# Shaping a minibinder against MepH

A tryptophan, with its broad two-ring side chain, stands out in a loop at this site on MepH, a murein DD-endopeptidase from Enterobacteriaceae that cuts peptide cross-links in the cell wall.

Target sequence: MAIHRLEQQLGKPYVWGGTRPDQGFDCSGLVFYAYNKILEAKLPRTANEMYHYRRATIVANNDLRRGDLLFFHIHSREIADHMGVYLGDGQFIESPRTGETIRVSRLAEPFWQDHFLGARRILTEETIL

Starting 72-residue minibinder: MTNAEIVRLVLREALEDMDDEDKRRTARDLVFEMRYHDDIDPEDALRRFAEVFGEDEDLDEDDLMEEVKRLQ

Here is the predicted structure of the unmutated complex.
């Protein structure tokens, strides 16, 4: 259900601060929109807050599953300032930057490998409504 | 400076005046998420910031836009 909601947004524009389909989304706004209707406790708003969210499980790189949140540090060594959602097969969905649209990207690309911080899992039987 | 850099600077200064510490922390993180792009429209960005954090924090969108214009 959450992944379907994410995939429905493909091609919509990146909009900083955006959380709605008719407006567009920033990186964390996309996830905030797609996940909070199905979670018992809502995710916080920003990528860095989600990265440090205590209700999410740390996921090892070799244990990625569809729906896991992927976090990156683009401008900071310590702050998760970008994110996407793993789709399986080395792919993730993300809202990348102003002037671009929501798309599927590959985690193996050097840029994403160089900036990867880690993964978190929030979708479990215990967290879903 | 690019429009994105100017907006980021103006918002970071405005954040220090926010009363709600939780909202200030969230706003600061959201500003860090802003992806640099020369074609950002400052009026749209400030409107969206106000939409998220608006009237509760005494943020004056017109004052913020005036400061952006001074830095352009």
């Amino acid at each position: 259900m959450a992944i379907h909601r994410l995939e429905q947004q493909l091609g919509k524009p990146y909009v900083w601060g955006g959380t709605r389909p008719d407006q567009g989304f920033d990186c964390s706004g996309l996830v905030f929109y797609a996940y909070n209707k199905i979670l018992e406790a809502k995710l916080p708003r920003t990528a860095n807050e989600m990265y440090h969210y205590r209700r999410a499980t740390i996921v090892a790189n070799n244990d990625l599953r569809r729906g896991d949140l992927l976090f990156f540090h683009i401008h900071s060594r310590e702050i998760a300032d970008h994110m996407g959602v793993y789709l399986g097969d080395g792919q993730f969905i993300e809202s990348p930057r102003t002037g671009e649209t929501i798309r599927v990207s590959r985690l193996a690309e050097p840029f994403w490998q160089d900036h990867f911080l880690g993964a978190r899992r929030i979708l479990t039987e215990e967290t879903i409504l | 400076m690019t429009n994105a850099e100017i907006v980021r600077l103006v918002l970071r200064e405005a954040l220090e005046d926010m009363d709600d510490e939780d909202k200030r922390r969230t706003a600061r993180d959201l500003v860090f998420e802003m992806r640099y792009h020369d074609d950002i429209d400052p009026e749209d960005a400030l409107r969206r910031f106000a939409e998220v954090f608006g009237e509760d924090e005494d943020l004056d969108e017109d004052d913020l836009m005036e400061e952006v214009k001074r830095l352009q």

All structures and outcomes here are computed, so every statement about binding is a prediction, not a measurement. Each trial makes its swaps in the best binder design so far and is compared with that design. Only improvements are carried forward.

## 1. What does L30Y do in helix 2?

L30Y is expected to enhance affinity and is kept. The starting design has no reliable pose, whereas Y30 rests against the target's W16 and T46. Its aromatic ring may give the binder a surface on which to settle.

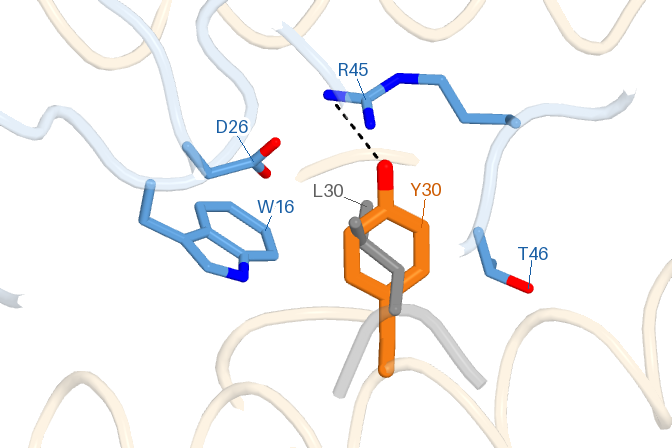
L30Y near the target's W16, D26, R45 and T46, with the old side chain gray, the new one orange and target residues blue. The close-ups each come from a single predicted structure, whose polar contacts are dashed; a bond that most other predictions lack is treated as absent in the text.

## 2. How does the loop swap M18Y fare?

Predicted affinity is far lower. M18 only grazes the target's E49, and with tyrosine there the binder can no longer be placed with confidence. That leaves no contacts from which to read a cause, and M18 stays.

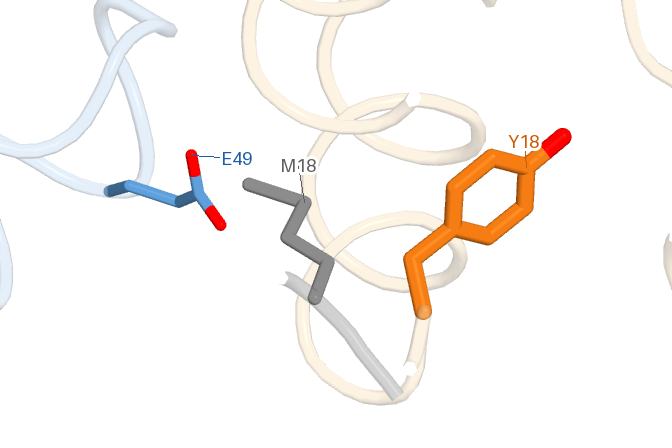
M18Y laid onto the earlier design's pose, beside the target's E49.

## 3. What follows from R35M in helix 2?

R35M is computed to be favorable and is carried forward. Both side chains lie against the target's H75, while binder H37 loses its packing on target R97. An uncharged, flexible chain may suit the histidine ring better than arginine does.

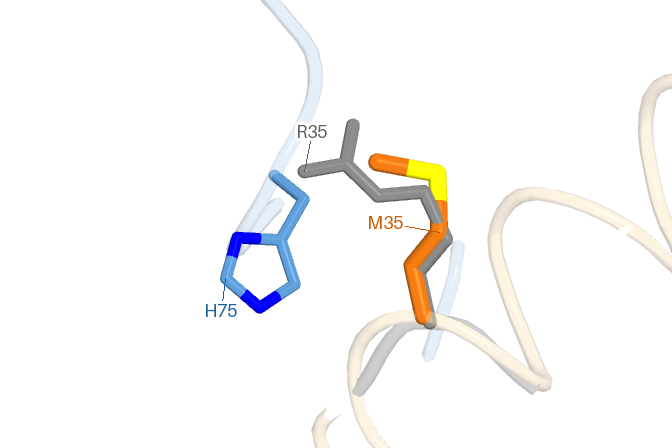
R35M beside the target's H75.

## 4. What happens with V10Q in helix 1?

This swap is predicted to boost binding and is kept. Valine has no lasting target contact, but the longer, polar glutamine brushes the target's G17, T19, R20 and Q23. Reaching this largely polar loop may outweigh the lost hydrogen bond from binder T26 to target E49.

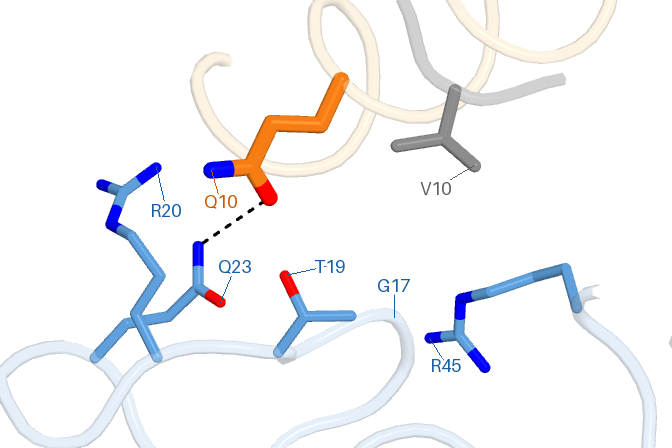
V10Q with the target's G17, T19, R20, Q23 and R45.

## 5. Does M34I in helix 2 change anything?

Predicted affinity is essentially unchanged, so M34 remains. Both hydrophobic side chains sit against the target's W16. Hydrogen bonds appear from binder T26 to target E49 and from the binder's H37 backbone to target T98, without net benefit.

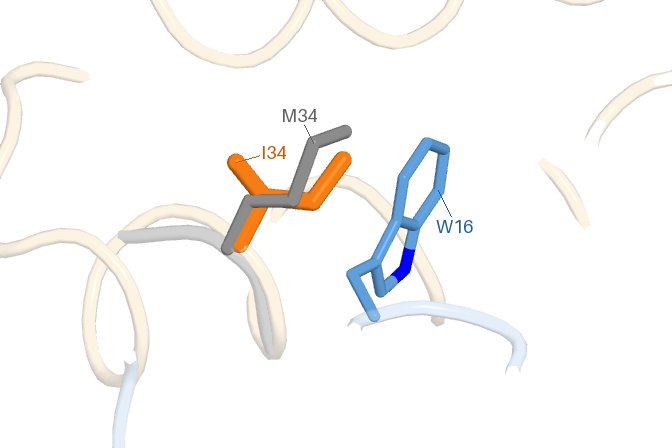
M34I beside the target's W16.

## 6. What comes of the reversal Y30L?

Y30L is expected to reduce affinity. Leucine still meets the target's W16 and T46, and the binder even gains contacts with target G18, E49 and S76. The contacts alone do not explain the drop, though tyrosine's ring may cover the tryptophan better.

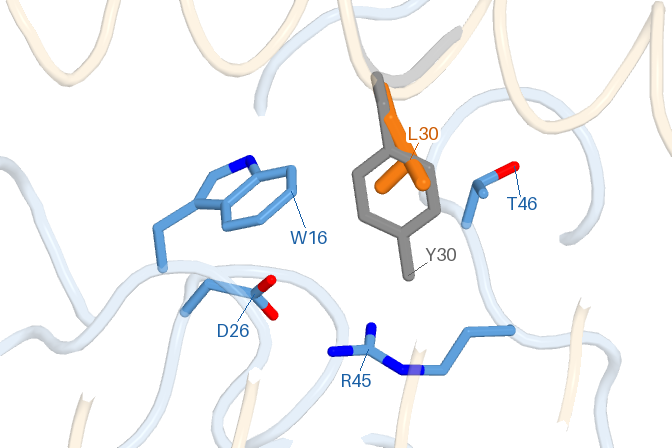
Y30L with the target's W16, D26, R45 and T46.

## 7. How does I6L in helix 1 compare?

I6L is computed to be neutral and is not kept. Isoleucine lightly touches the target's R20 and Q23, while leucine sits more firmly against Q23 alone. Closer hydrophobic contact with this polar residue seems to be worth little.

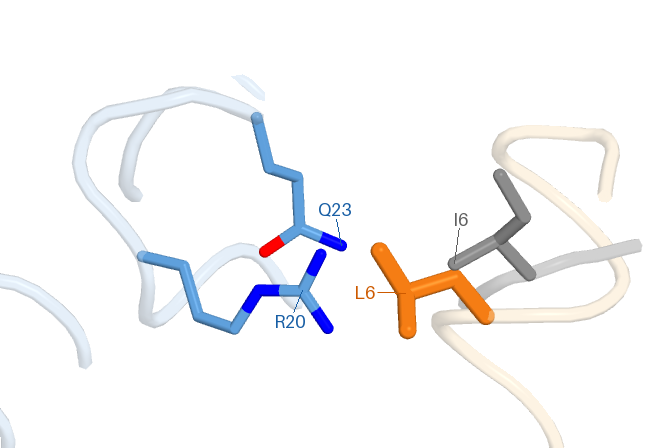
I6L near the target's R20 and Q23.

## 8. And I6V at the same position?

Predicted binding again holds level, and I6 stays. The smaller valine just skims the target's Q23. With isoleucine, leucine and valine faring alike, this position appears tolerant of aliphatic size and shape.

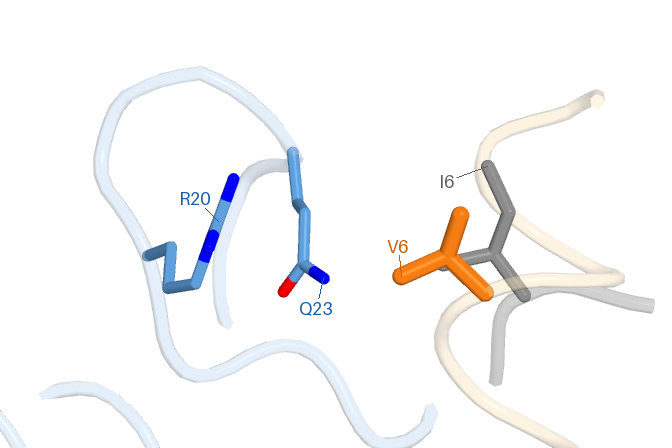
I6V near the target's R20 and Q23.

## 9. What is the effect of L71R in helix 4?

Predicted affinity is about the same, so L71 is retained. Arginine turns leucine's packing on the target's E78 into a salt bridge, while preserving contact with target I79 and a backbone-to-backbone hydrogen bond with target R77. The cost of stripping water from the charges may cancel their attraction.

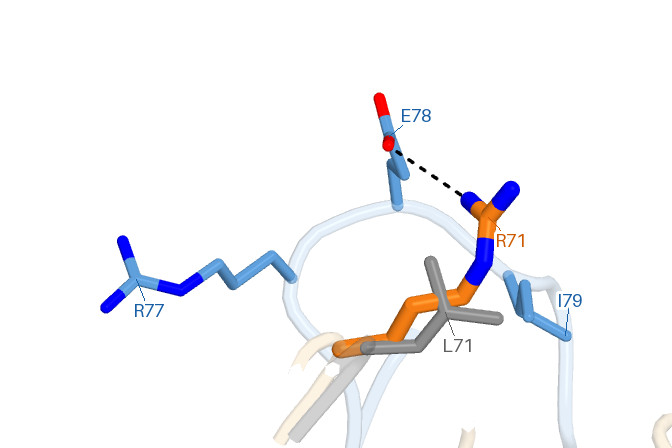
L71R with the target's R77, E78 and I79.

## 10. How does M18Y+Y36F fare in the loop and helix 2?

The pair is expected to enhance affinity, and both swaps enter the best design so far. M18 has no stable contact here, whereas Y18 lies against the target's E49 and hydrogen-bonds to it and to the backbone of target R45. F36 gives up tyrosine's packing on target R97 but keeps its backbone hydrogen bond there, along with packing on target I74, H82 and F111.

Elsewhere, binder Q10, F32 and L71 gain contacts with target R20, D81 and S76, respectively. Neither swap can take sole credit, and the contrast with trial 2 suggests that Y18 depends on the rest of the binder.

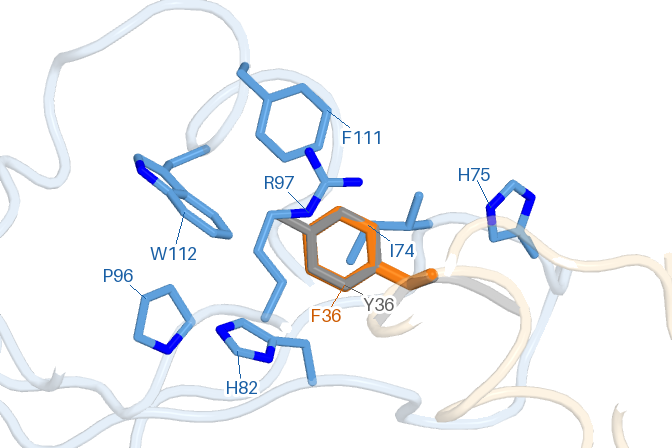
Y36F among the target's I74, H75, H82, P96, R97, F111 and W112.

## 11. What does D38A do in helix 2?

D38A is predicted to diminish binding. Aspartate hydrogen-bonds to the target's T98, which alanine hardly reaches. The binder's H37 backbone picks up a bond to T98, but this apparently cannot make up for the missing carboxylate and the lost contacts with target Q23 and S76.

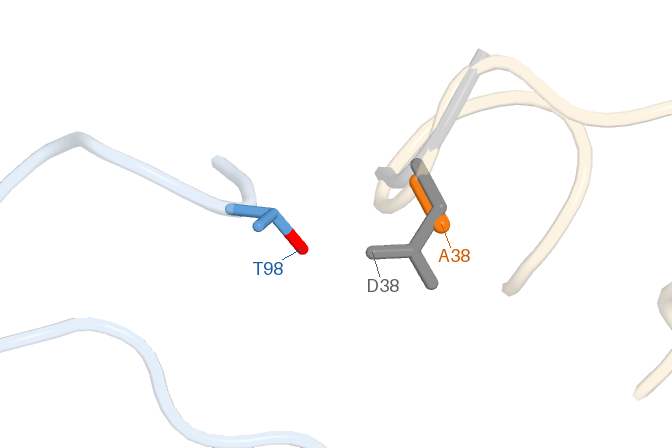
D38A beside the target's T98.

## 12. What results from F36Y+E55D in helices 2 and 3?

Together they are computed to be unfavorable. Y36 regains packing on the target's R97, and neither acid at binder position 55 holds a target contact. Binder V7, R28 and F32 lose their packing on target Q23, I79 and D81, respectively. The hydroxyl may suit this partly hydrophobic pocket less well, but E55D could also be responsible.

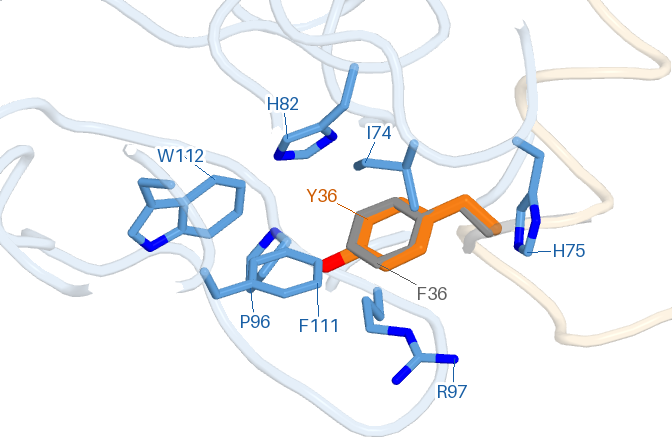
F36Y among the target's I74, H75, H82, P96, R97, F111 and W112.

## 13. Does M65R in helix 4 matter?

Predicted affinity is lower with M65R. Neither side chain engages the target steadily, yet binder V7 loses its packing on target Q23, and binder Y18 on target E49. The effect is presumably indirect, perhaps through the packing of the binder's own helices.

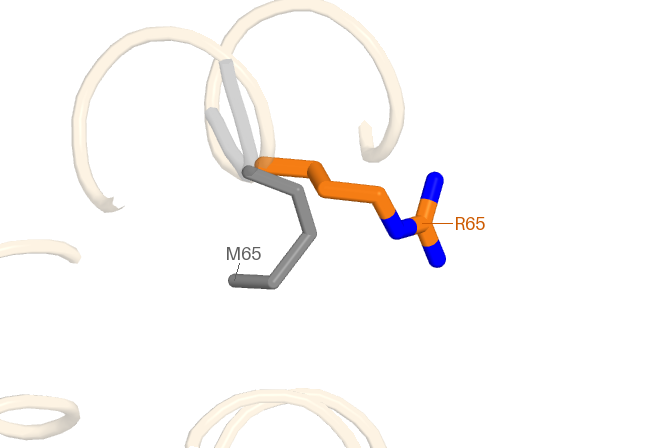
M65R, with no target residue close enough to be drawn.

## 14. What does Y30L do in the present design?

Y30L is expected to reduce affinity here too. Leucine keeps the packing on the target's W16 and T46 and bonds to W16 through its backbone, but tyrosine's hydrogen bond to target R45 disappears. Binder contacts with target Q23, D81 and R77 also go. Each comparison at this position favors tyrosine, plausibly for its ring and here also its hydroxyl.

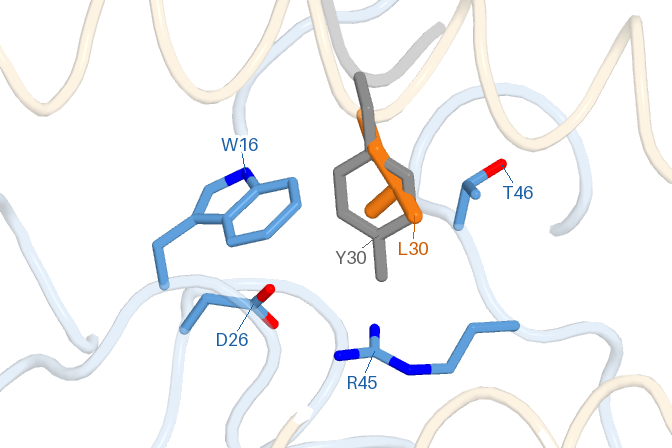
Y30L with the target's W16, D26, R45 and T46.

## 15. How does M34I fare this time?

It is now computed to be unfavorable. Isoleucine still meets the target's W16, but binder L11 loses that contact, binder V7 moves from target Q23 to W16, and binder R28 leaves target I79. A branched side chain, tolerated in trial 5, may fit less easily in the present arrangement.

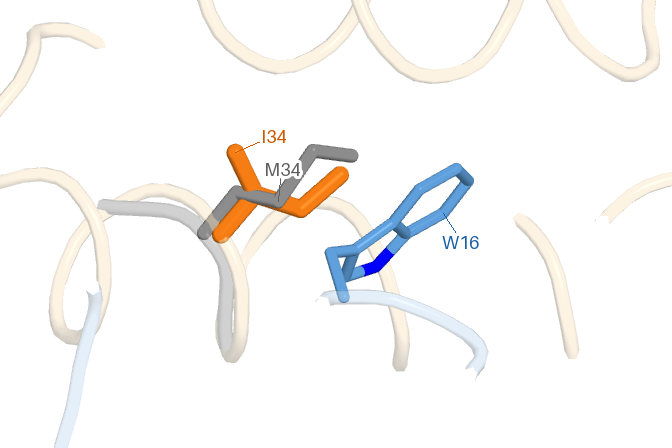
M34I beside the target's W16.

## 16. What happens with P42L in helix 3?

P42L is predicted to diminish binding. Neither residue has a lasting target contact, but binder V7, F32 and H37 lose their packing on target Q23, D81 and R97, respectively. Proline's rigidity may help hold the binder's helices in position.

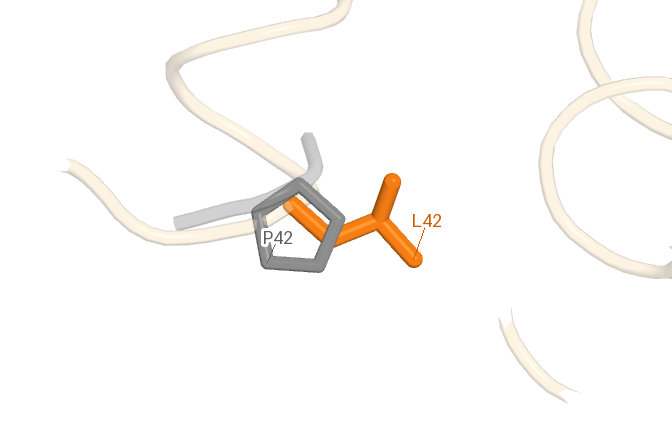
P42L, with no target residue close enough to be drawn.

## 17. Where does D38N lead?

It leads to lower predicted affinity. Asparagine preserves the hydrogen bond to the target's T98, although binder V7 loses contact with target Q23. Since alanine also fares worse, aspartate's charge may matter beyond the bond itself.

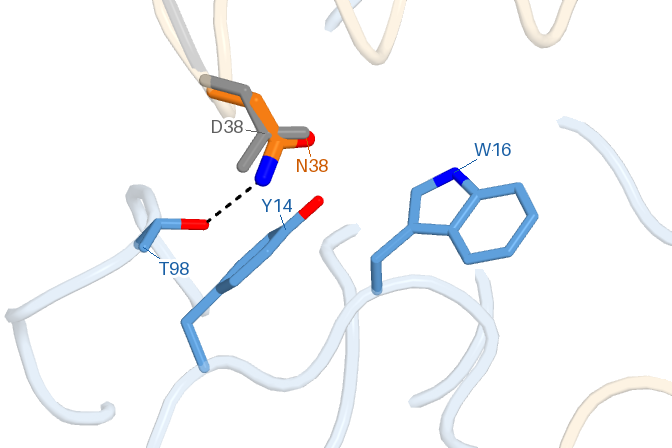
D38N with the target's Y14, W16 and T98.

## 18. What is the effect of F32Y in helix 2?

F32Y is expected to reduce affinity sharply. Phenylalanine nestles among the target's H75, S76, I79 and D81, and tyrosine loses the D81 contact. Binder V7 also shifts from target Q23 to W16. The pocket may lack room for a hydroxyl, though these modest contact changes do not fully explain so large a drop.

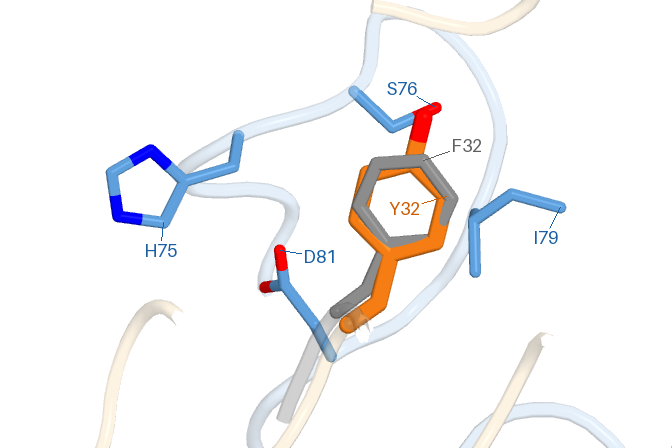
F32Y among the target's H75, S76, I79 and D81.

## 19. How does the loop swap Y18S compare?

Y18S is computed to be unfavorable. Serine loses tyrosine's hydrogen bonds to the target's E49 and R45 backbone, as well as its packing on E49. Binder contacts with target Q23, D81 and S76 vanish too. In this design, the hydroxyl seems to need tyrosine's reach.

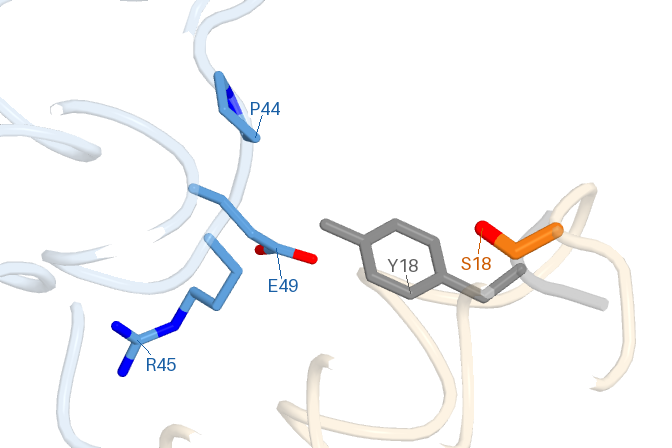
Y18S near the target's P44, R45 and E49.

## What MepH wants from a binder

The best design overall comes from trial 10 and carries V10Q+M18Y+L30Y+R35M+Y36F. Its modelled interface is confident, and its predicted affinity is far higher than at the start.

Final sequence: MTNAEIVRLQLREALEDYDDEDKRRTARDYVFEMMFHDDIDPEDALRRFAEVFGEDEDLDEDDLMEEVKRLQ

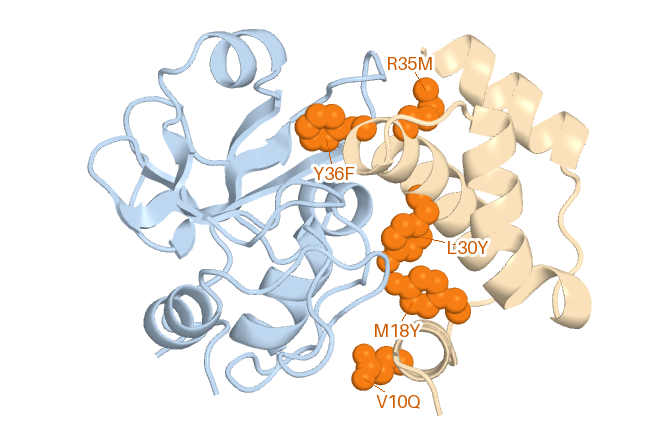
The final complex, with the target pale blue, the binder pale orange and side chains that differ from the start as orange spheres.

The predictions favor an interface built around helix 2. Binder Y30 and M34, supported by L11 and V52, cover the target's W16 with aromatic and hydrophobic side chains. Binder F32 and uncharged M35 meet the target's H75 region, while F36 lies against target I74, H82 and F111, although its advantage over tyrosine is never isolated.

Polar contacts surround this core. Binder H37 hydrogen-bonds to target Y14 and H82, and the predictions favor aspartate at binder position 38 for target T98 and glutamine at 10 for target R20 and Q23. Tyrosine at binder position 18 reaches target R45 and E49, but is favored only in the later design.

The predictions argue most strongly against tyrosine at binder position 32. They also disfavor leucine at 30, serine at 18, alanine or asparagine at 38 and, in the final design, isoleucine at 34. Binder P42 and M65 are best left in place despite having no steady target contact, while the swaps tried at 6 and 71 offer no predicted gain.